# Mutations in an antibody Fv against acyl carrier protein

The target is acyl carrier protein from Flavobacteriaceae: MEESIIKHIEQELANEEIEDGLELTDDLLGSGILDSLGMMKLISFIEEAYSIQVAPEEMVIENFMTVESICKYINSKV

The starting Fv, with each chain numbered sequentially: VH: QVQLVESGPGRVKPSQTLSLTCTVSGDSISNEEYQWNWIRQPAGKELEWIGRIYATRLVAYNPSLKSRVTISVDRSKNEFSLTLNSVTAADTAVYFCGREREGKGIDYWGQGTLVTVSS VL: AIQMTQSPSTLSASVGDRVTITCRASQDVSNYLAWYQQKPGKAPKLLIYDASTLQSGVPTRFSGSGSGTEFTLTISSLQPDDFASYYCQQGGIYSTFGRGTKVEIK

Here is the predicted structure of the unmutated complex.
Amino acid sequence: MEESIIKHIEQELANEEIEDGLELTDDLLGSGILDSLGMMKLISFIEEAYSIQVAPEEMVIENFMTVESICKYINSKV
Amino acid sequence: QVQLVESGPGRVKPSQTLSLTCTVSGDSISNEEYQWNWIRQPAGKELEWIGRIYATRLVAYNPSLKSRVTISVDRSKNEFSLTLNSVTAADTAVYFCGREREGKGIDYWGQGTLVTVSS
Amino acid sequence: AIQMTQSPSTLSASVGDRVTITCRASQDVSNYLAWYQQKPGKAPKLLIYDASTLQSGVPTRFSGSGSGTEFTLTISSLQPDDFASYYCQQGGIYSTFGRGTKVEIK
């Protein structure tokens, strides 16, 4: 799960190439790795890849801030 | 050109809910380049960031307020709103709405609206 | 939460003085730092973003510097219009403001 999400971010979504690799705890929006559009695409990817639906009350930054948070969120839904 | 205007009741009773609306003109609330913020300032005190909403409807809240805060959008009216539950006298402040571009500060502010919490 | 320590809290100065205000972040905020001017009864006005980029329409006597945890706003020659309060803001996910610096007439 972690590797798949990291690969998708690095290859498809990141604003700039990530030279040292993405860490599980990197702040995706706060560091500028993703902009708002990139985060939207990431959430859409997660919904499709893991067959989940993000409820409106779950659209909070804490669920999507880091790869670690995203994985915990996905696991809570499956 | 771009203008933000806060509206809502100027007075709220303790334990009640504070509700404010920011009306945006000259730009779209759905513009993905920008994030829409609420900020407050008690009389003679510091600015306090309350939270922001992204075009995706993703929200980030000040951790000290998050249990009481909701920020939402109404795309049909080009507005975004603040709800703050269970208010006390400590919530008395001037409330501002603001437009932010991806961590580059708030370039347009409303003029602010005073909300007084009193019996 | 990232704490912003702004100093001094109050500064007395005369027209023509060089004014320096500092802001220290409790964690590295890269260059995501903005400076604002606020006059009584008014909304804040953005002066500087990205630590050192001057907002359009802001006089060139204002400048910002720093990165990481230490930031400075400088007014090279204070003008009558510059007597105001100044705030720094870190633009991370959970944004925070400094407590402000009041620049008042000596």
């Amino acid at each position: 799960m972690e590797e798949s999400i990291i690969k998708h971010i690095e290859q498809e979504l990141a604003n700039e190439e990530i030279e040292d690799g993405l860490e599980l705890t990197d702040d995706l929006l706060g560091s500028g790795i993703l902009d708002s559009l990139g985060m939207m695409k990431l959430i859409s990817f997660i919904e499709e890849a893991y067959s989940i639906q993000v409820a409106p009350e779950e659209m909070v930054i804490e669920n999507f801030m880091t790869v670690e948070s995203i994985c915990k969120y996905i696991n809570s839904k499956v | 050109q771009v203008q933000l205007v806060e509206s809502g009741p100027g007075r709220v009773k303790p334990s009640q809910t504070l509700s404010l609306t920011c009306t945006v003109s000259g730009d779209s609330i759905s513009n993905e380049e920008y994030q829409w913020n609420w900020i407050r300032q008690p009389a003679g005190k510091e600015l306090e960031w309350i939270g922001r909403i992204y075009a995706t409807r993703l929200v980030a809240y000040n951790p000290s307020l998050k249990s009481r805060v909701t920020i939402s959008v109404d795309r049909s009216k080009n507005e975004f709103s603040l709800t703050l539950n269970s208010v006390t006298a400590a919530d008395t402040a001037v409330y501002f709405c603001g437009r932010e571009r991806e961590g580059k500060g708030i370039d347009y502010w409303g003029q602010g609206t005073l909300v007084t919490v009193s019996s | 939460a990232i704490q912003m320590t702004q100093s001094p809290s109050t500064l007395s100065a005369s027209v023509g003085d060089r004014v320096t205000i500092t802001c220290r972040a409790s964690q590295d905020v890269s260059n995501y730092l903005a400076w604002y001017q606020q006059k009584p009864g008014k909304a804040p006005k953005l002066l500087i973003y990205d630590a050192s980029t001057l907002q359009s329409g802001v006089p060139t006597r204002f400048s910002g510097s720093g990165s990481g945890t230490e930031f400075t706003l400088t007014i090279s020659s204070l003008q009558p219009d510059d007597f105001a309060s100044y705030y720094c803001q870190q633009g991370g996910i959970y944004s925070t403001f400094g407590r402000g610096t009041k620049v008042e007439i000596k």

All structures and outcomes here are a model's predictions, and none has been checked by experiment.

## Light Y94E

Light Y94E is predicted to bind far more weakly than the starting design. In CDR-L3, the tyrosine lies against target I61 and M65 and hydrogen-bonds to target E62. The model cannot place the mutant reliably. Glutamate probably fails to cover this hydrophobic patch, and its charge may repel target E62.

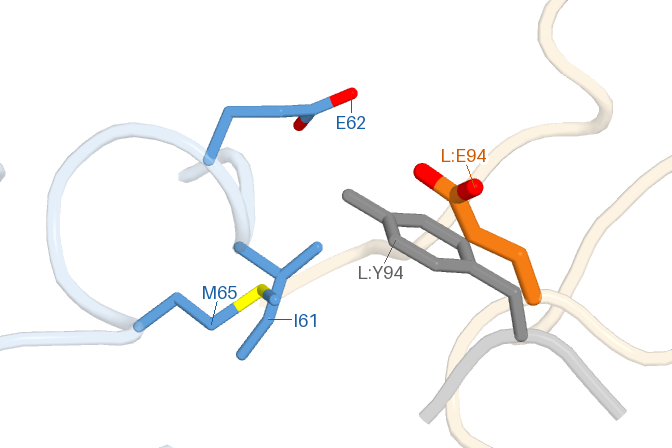
Light Y94E, with the old side chain in gray, the new one in orange and target I61, E62 and M65 in blue. Here and below, any dashes link polar atoms that lie close in one sampled model; a bond that most other predictions lack is treated as absent in the text.

## Light I93T

Light I93T scores above the start and becomes the working design. This CDR-L3 isoleucine touches target L29, G30, I61 and M65. Threonine gives up L29, keeps I61 and M65, and hydrogen-bonds to target D27 and the G30 backbone. Its hydroxyl and methyl groups seem suited to a boundary between polar and hydrophobic surface.

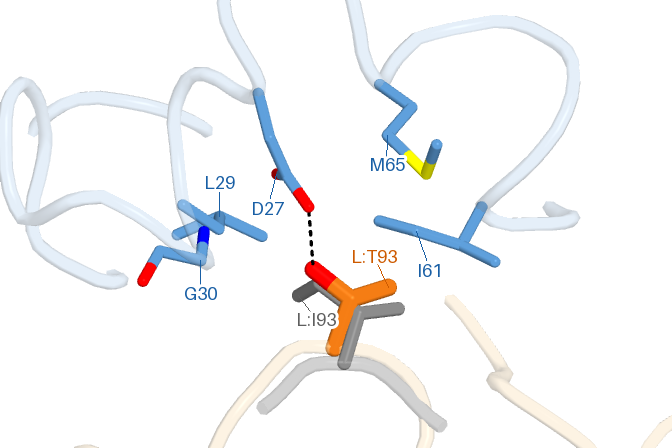
Light I93T beside target D27, L29, G30, I61 and M65.

## Heavy E102H

Heavy E102H is computed to be unfavorable relative to the working design. From CDR-H3, glutamate contacts target D35 and hydrogen-bonds to the side chain and backbone of target S36. Histidine bonds to the target L29 backbone instead, while light Y32 picks up target G30. These contacts apparently cannot replace the hold on S36, and glutamate stays.

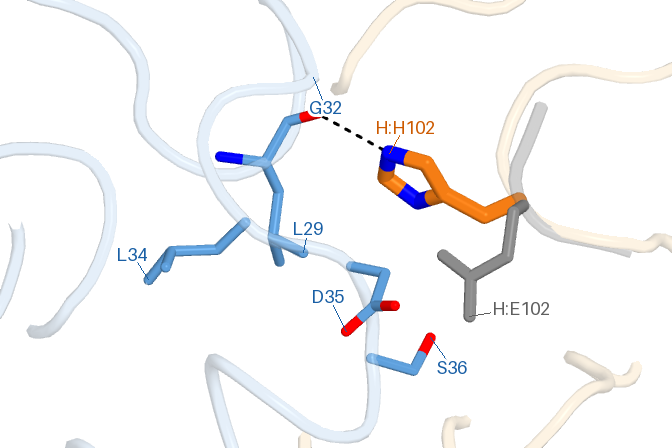
Heavy E102H with target L29, D35 and S36.

## Heavy V59A

Heavy V59A is predicted to weaken binding. This CDR-H2 valine forms backbone-to-backbone hydrogen bonds with target M59 and I61 and rests against target V60. Alanine keeps the bonds but loses V60, and a new contact between heavy K66 and target E62 does not compensate. Valine's β-branching may also help keep the backbone extended for pairing.

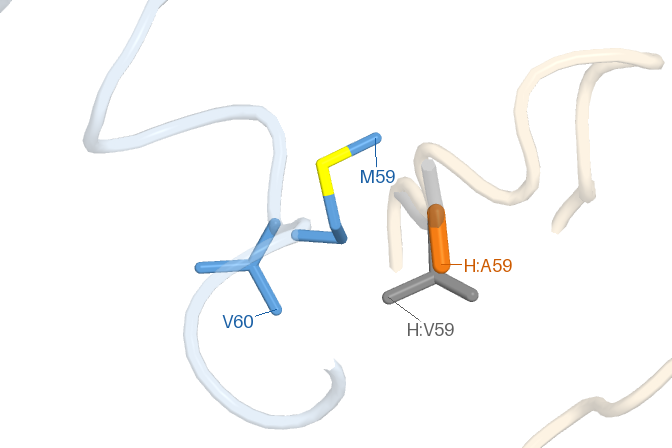
Heavy V59A next to target M59 and V60.

## Heavy Y54L

The heavy Y54L mutant is predicted to bind more tightly and is carried forward. In CDR-H2, tyrosine contacts target L29, whereas leucine meets target S36. Target M40 trades heavy T56 for heavy A55 and R57, and that arginine also reaches target M59. The smaller side chain may let the loop settle closer to these methionines.

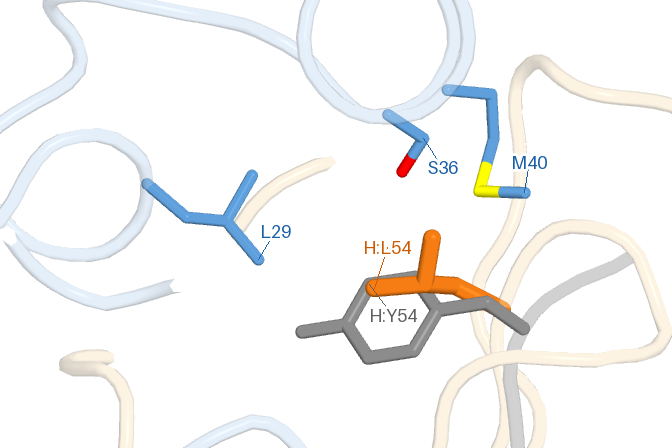
Heavy Y54L among target L29, S36 and M40.

## Light T93Q

Light T93Q scores far below the working design. Glutamine still hydrogen-bonds to target D27 and touches target I61 and M65, but the bond to the target G30 backbone is gone. Polarity alone seems insufficient: the longer side chain probably cannot put its donor where threonine holds its hydroxyl.

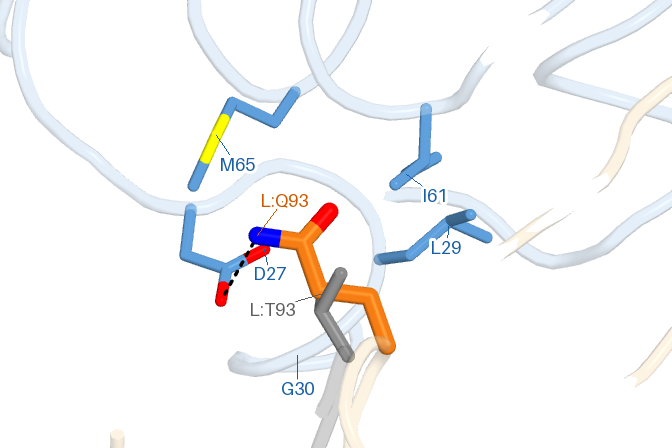
Light T93Q with target D27, G30, I61 and M65.

## Heavy L58F

By the model, heavy L58F is much less likely to bind. Leucine in CDR-H2 fits against target M59, V60 and I61, while the phenylalanine mutant has no dependable binding mode. Both residues are hydrophobic, so shape is the likely problem. A rigid ring may crowd the neighboring backbone pairing.

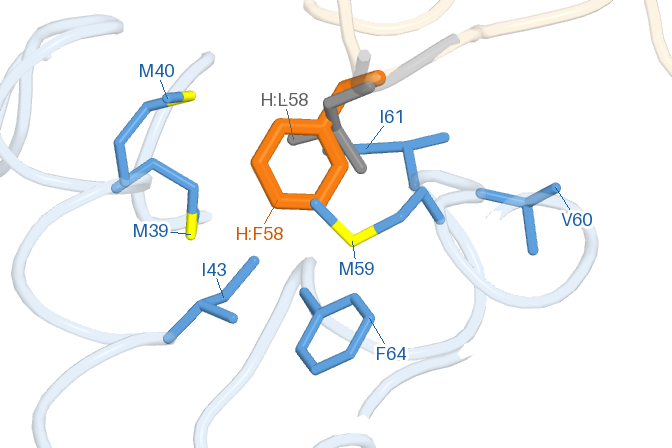
Heavy L58F amid target M39, M40, I43, M59, V60, I61 and F64.

## Light T93K

Light T93K is computed to be strongly unfavorable. Threonine bonds to target D27 and the G30 backbone; with lysine, the complex is too uncertain for contacts to be read. Although lysine could in principle pair with the aspartate, it is probably too long to reproduce threonine's close fit.

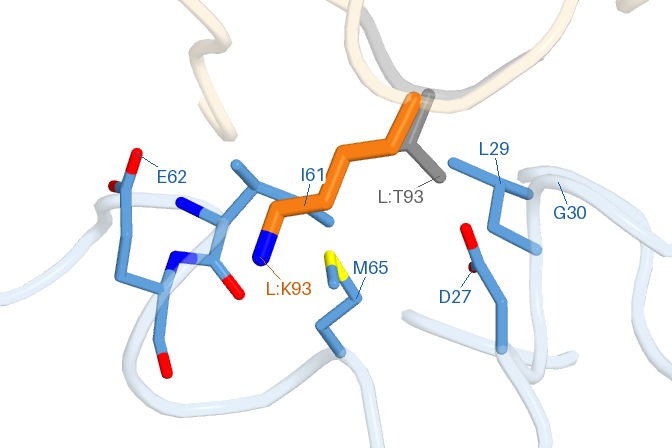
Light T93K laid onto the earlier design's pose, near target D27, G30, I61 and M65.

## Light Y94R

Light Y94R is predicted to weaken binding greatly. Tyrosine covers target I61, E62 and M65 and hydrogen-bonds to E62, whereas the mutant finds no convincing placement. Arginine complements the glutamate's charge, yet both charges have now fared badly here. This suggests that the ring and its hydroxyl matter more than charge.

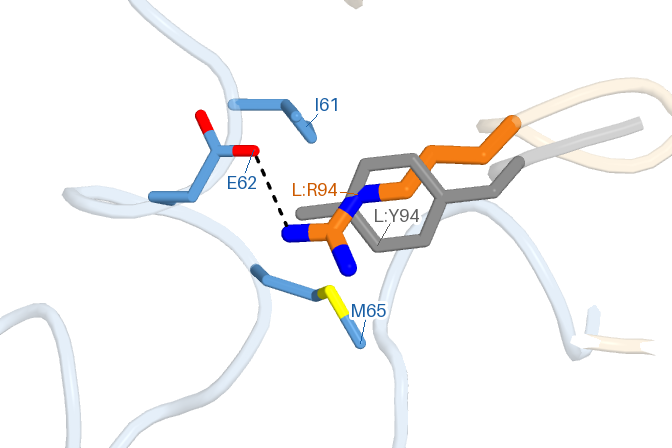
Light Y94R beside target I61, E62 and M65.

## Heavy V59G

With heavy V59G, the Fv is predicted to bind much more weakly. It docks differently, losing valine's backbone bonds to target M59 and I61 and its contact with V60. Glycine only grazes target M40 and M59. Its flexibility plausibly makes the paired conformation harder to hold.

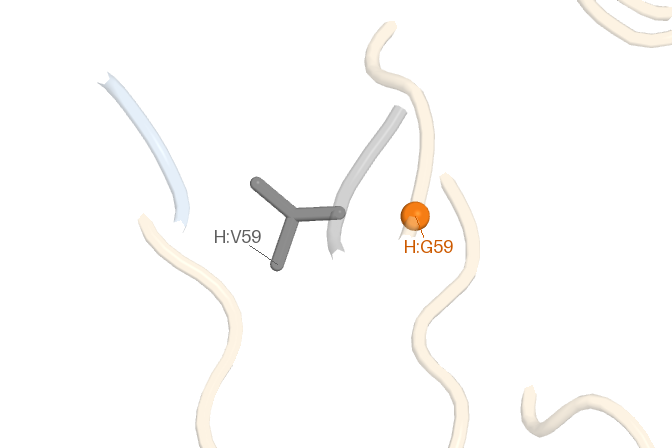
Heavy V59G, with the old binder laid onto the new pose and no target residue close enough to draw.

## Heavy V59Q

Heavy V59Q scores below the working design. Glutamine preserves valine's contacts and adds hydrogen bonds to the backbone of target P56 and M59, while heavy K66 gains target E62. However, light Y32 loses target S31, and light T93 loses target M65. The local gains may come at the expense of the light chain's fit.

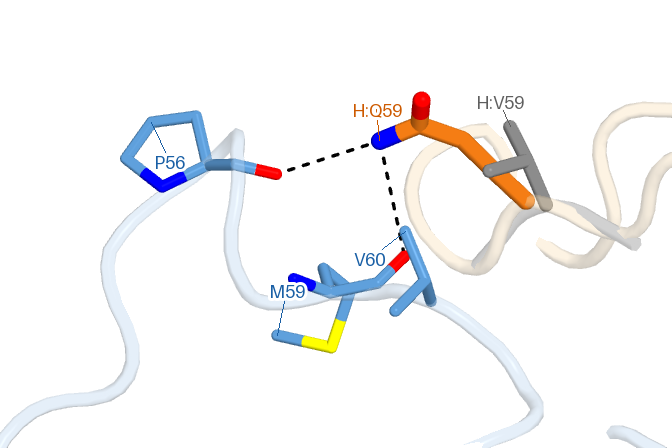
Heavy V59Q with target P56, M59 and V60.

## Light T93L

The model makes light T93L far less likely to bind. Leucine retains target I61 and M65 but cannot form threonine's hydrogen bonds to target D27 and G30. Light Y32 also loses target S31, and light Y94 loses M65, although heavy A55 gains target S36. The missing hydroxyl and added bulk probably both contribute.

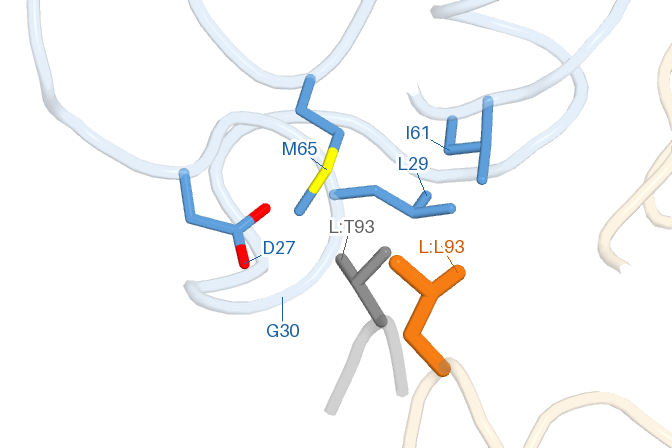
Light T93L near target D27, G30, I61 and M65.

## Heavy L58G

Heavy L58G is computed to be highly unfavorable. It removes the side chain that meets target M59, V60 and I61, and no trustworthy complex emerges. Taken with the phenylalanine result, this suggests a site that needs filling but has little tolerance for extra bulk.

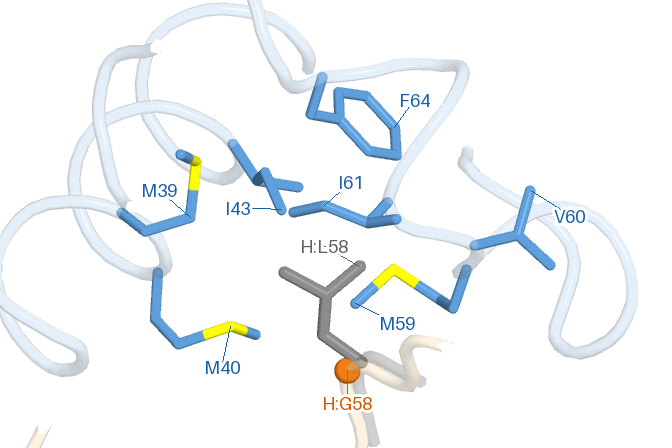
Heavy L58G laid onto the earlier design's pose, with target M59, V60, I61 and F64.

## Light Y94P

Light Y94P is predicted to weaken binding sharply. Tyrosine's contacts with target I61, E62 and M65 vanish, and proline makes no lasting ones. Heavy L54 loses target S36 and light Y32 loses target S31, while heavy A55 gains S36 and light T93 gains target L29. Proline lacks the aromatic ring and may also distort CDR-L3.

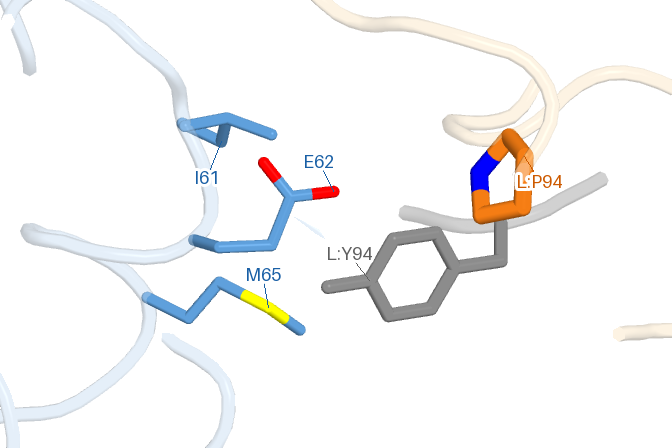
Light Y94P alongside target I61, E62 and M65.

## Light Y32H

Light Y32H scores about level with the working design and is not adopted. The CDR-L1 tyrosine touches target S31 and hydrogen-bonds to its backbone, whereas histidine merely brushes target G30 and S31. That bond therefore appears to contribute little.

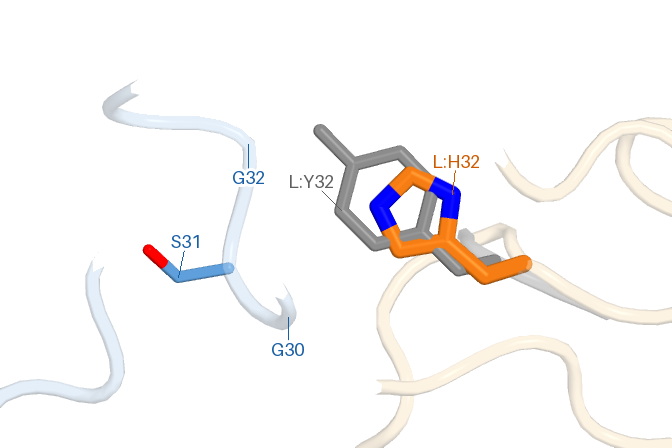
Light Y32H next to target G30, S31 and G32.

## Heavy A55Q

Heavy A55Q is predicted to strengthen binding and joins the working design. Alanine in CDR-H2 reaches only target M40. Glutamine keeps that contact, extends to target S36 and L37, and hydrogen-bonds to S36; heavy E32 also gains L37. Its methylenes likely suit the hydrophobic side of this helix while its amide engages the serine.

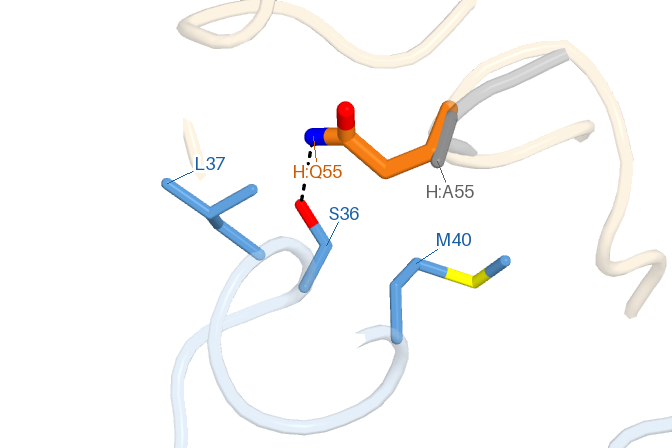
Heavy A55Q with target S36, L37 and M40.

## Light T93V

The light T93V mutant is predicted to bind far more weakly. Valine touches target L29 and I61 but loses M65 and the bonds to D27 and G30. Heavy-chain contacts shift too, with heavy Q35 replacing heavy Q55 as a hydrogen-bond partner of target S36. Because valine nearly matches threonine in shape, the result points to the hydroxyl.

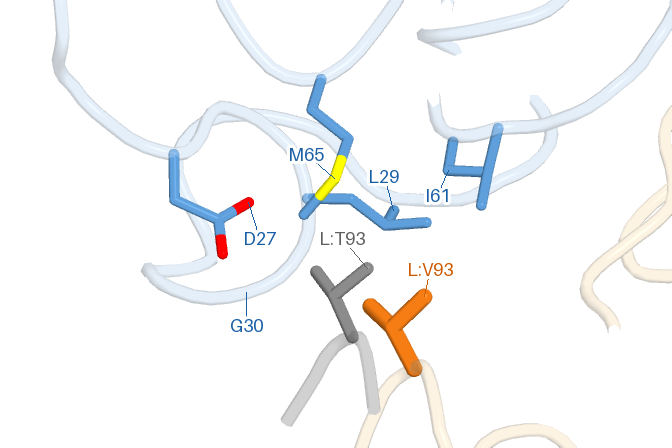
Light T93V among target D27, L29, G30, I61 and M65.

## Heavy Q35L

Heavy Q35L is computed to be roughly neutral, so glutamine stays. Either residue at this CDR-H1 position makes only glancing contact with target S36. The hydrogen bond that glutamine forms in the starting design is already absent, presumably leaving little to lose.

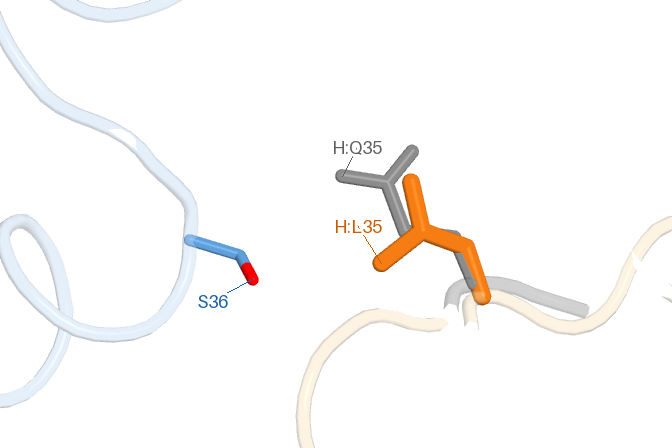
Heavy Q35L near target S36.

## Light I93T, heavy Y54L and heavy A55Q together

The best design carries these three mutations. It is predicted to bind much more tightly than the start, and the model is confident in its interface.

Its sequence: VH: QVQLVESGPGRVKPSQTLSLTCTVSGDSISNEEYQWNWIRQPAGKELEWIGRILQTRLVAYNPSLKSRVTISVDRSKNEFSLTLNSVTAADTAVYFCGREREGKGIDYWGQGTLVTVSS VL: AIQMTQSPSTLSASVGDRVTITCRASQDVSNYLAWYQQKPGKAPKLLIYDASTLQSGVPTRFSGSGSGTEFTLTISSLQPDDFASYYCQQGGTYSTFGRGTKVEIK

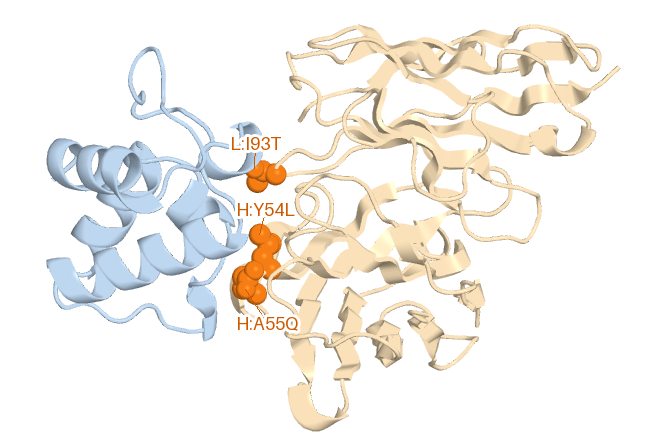
The whole final complex, with the target pale blue, the binder pale orange and side chains that differ from the start as orange spheres.

## What this target wants from a binder

The predictions favor a binder that holds the target's M59 to M65 stretch with both chains. Heavy 58 prefers a medium hydrophobic side chain, leucine, over glycine or phenylalanine. Heavy 59 pairs with the target backbone and does best as valine. Light 94 favors tyrosine, which covers target I61 and M65 and bonds to E62. In the best design, that glutamate also forms a salt bridge with framework residue heavy K66.

Beside target D27 and G30, the model favors a small side chain with a hydroxyl at light 93, where threonine scores above every alternative tried. Around target S36, L37 and M40, it prefers glutamate at heavy 102 and glutamine at heavy 55 for hydrogen bonding, with leucine rather than tyrosine at heavy 54. Light 32 and heavy 35 each tolerate the one mutation tried.

The predictions argue against charge or proline at light 94, long or purely hydrophobic side chains at light 93, and glycine at heavy 58 or 59. They also discourage adding hydrogen bonds at one position when contacts elsewhere are lost in exchange.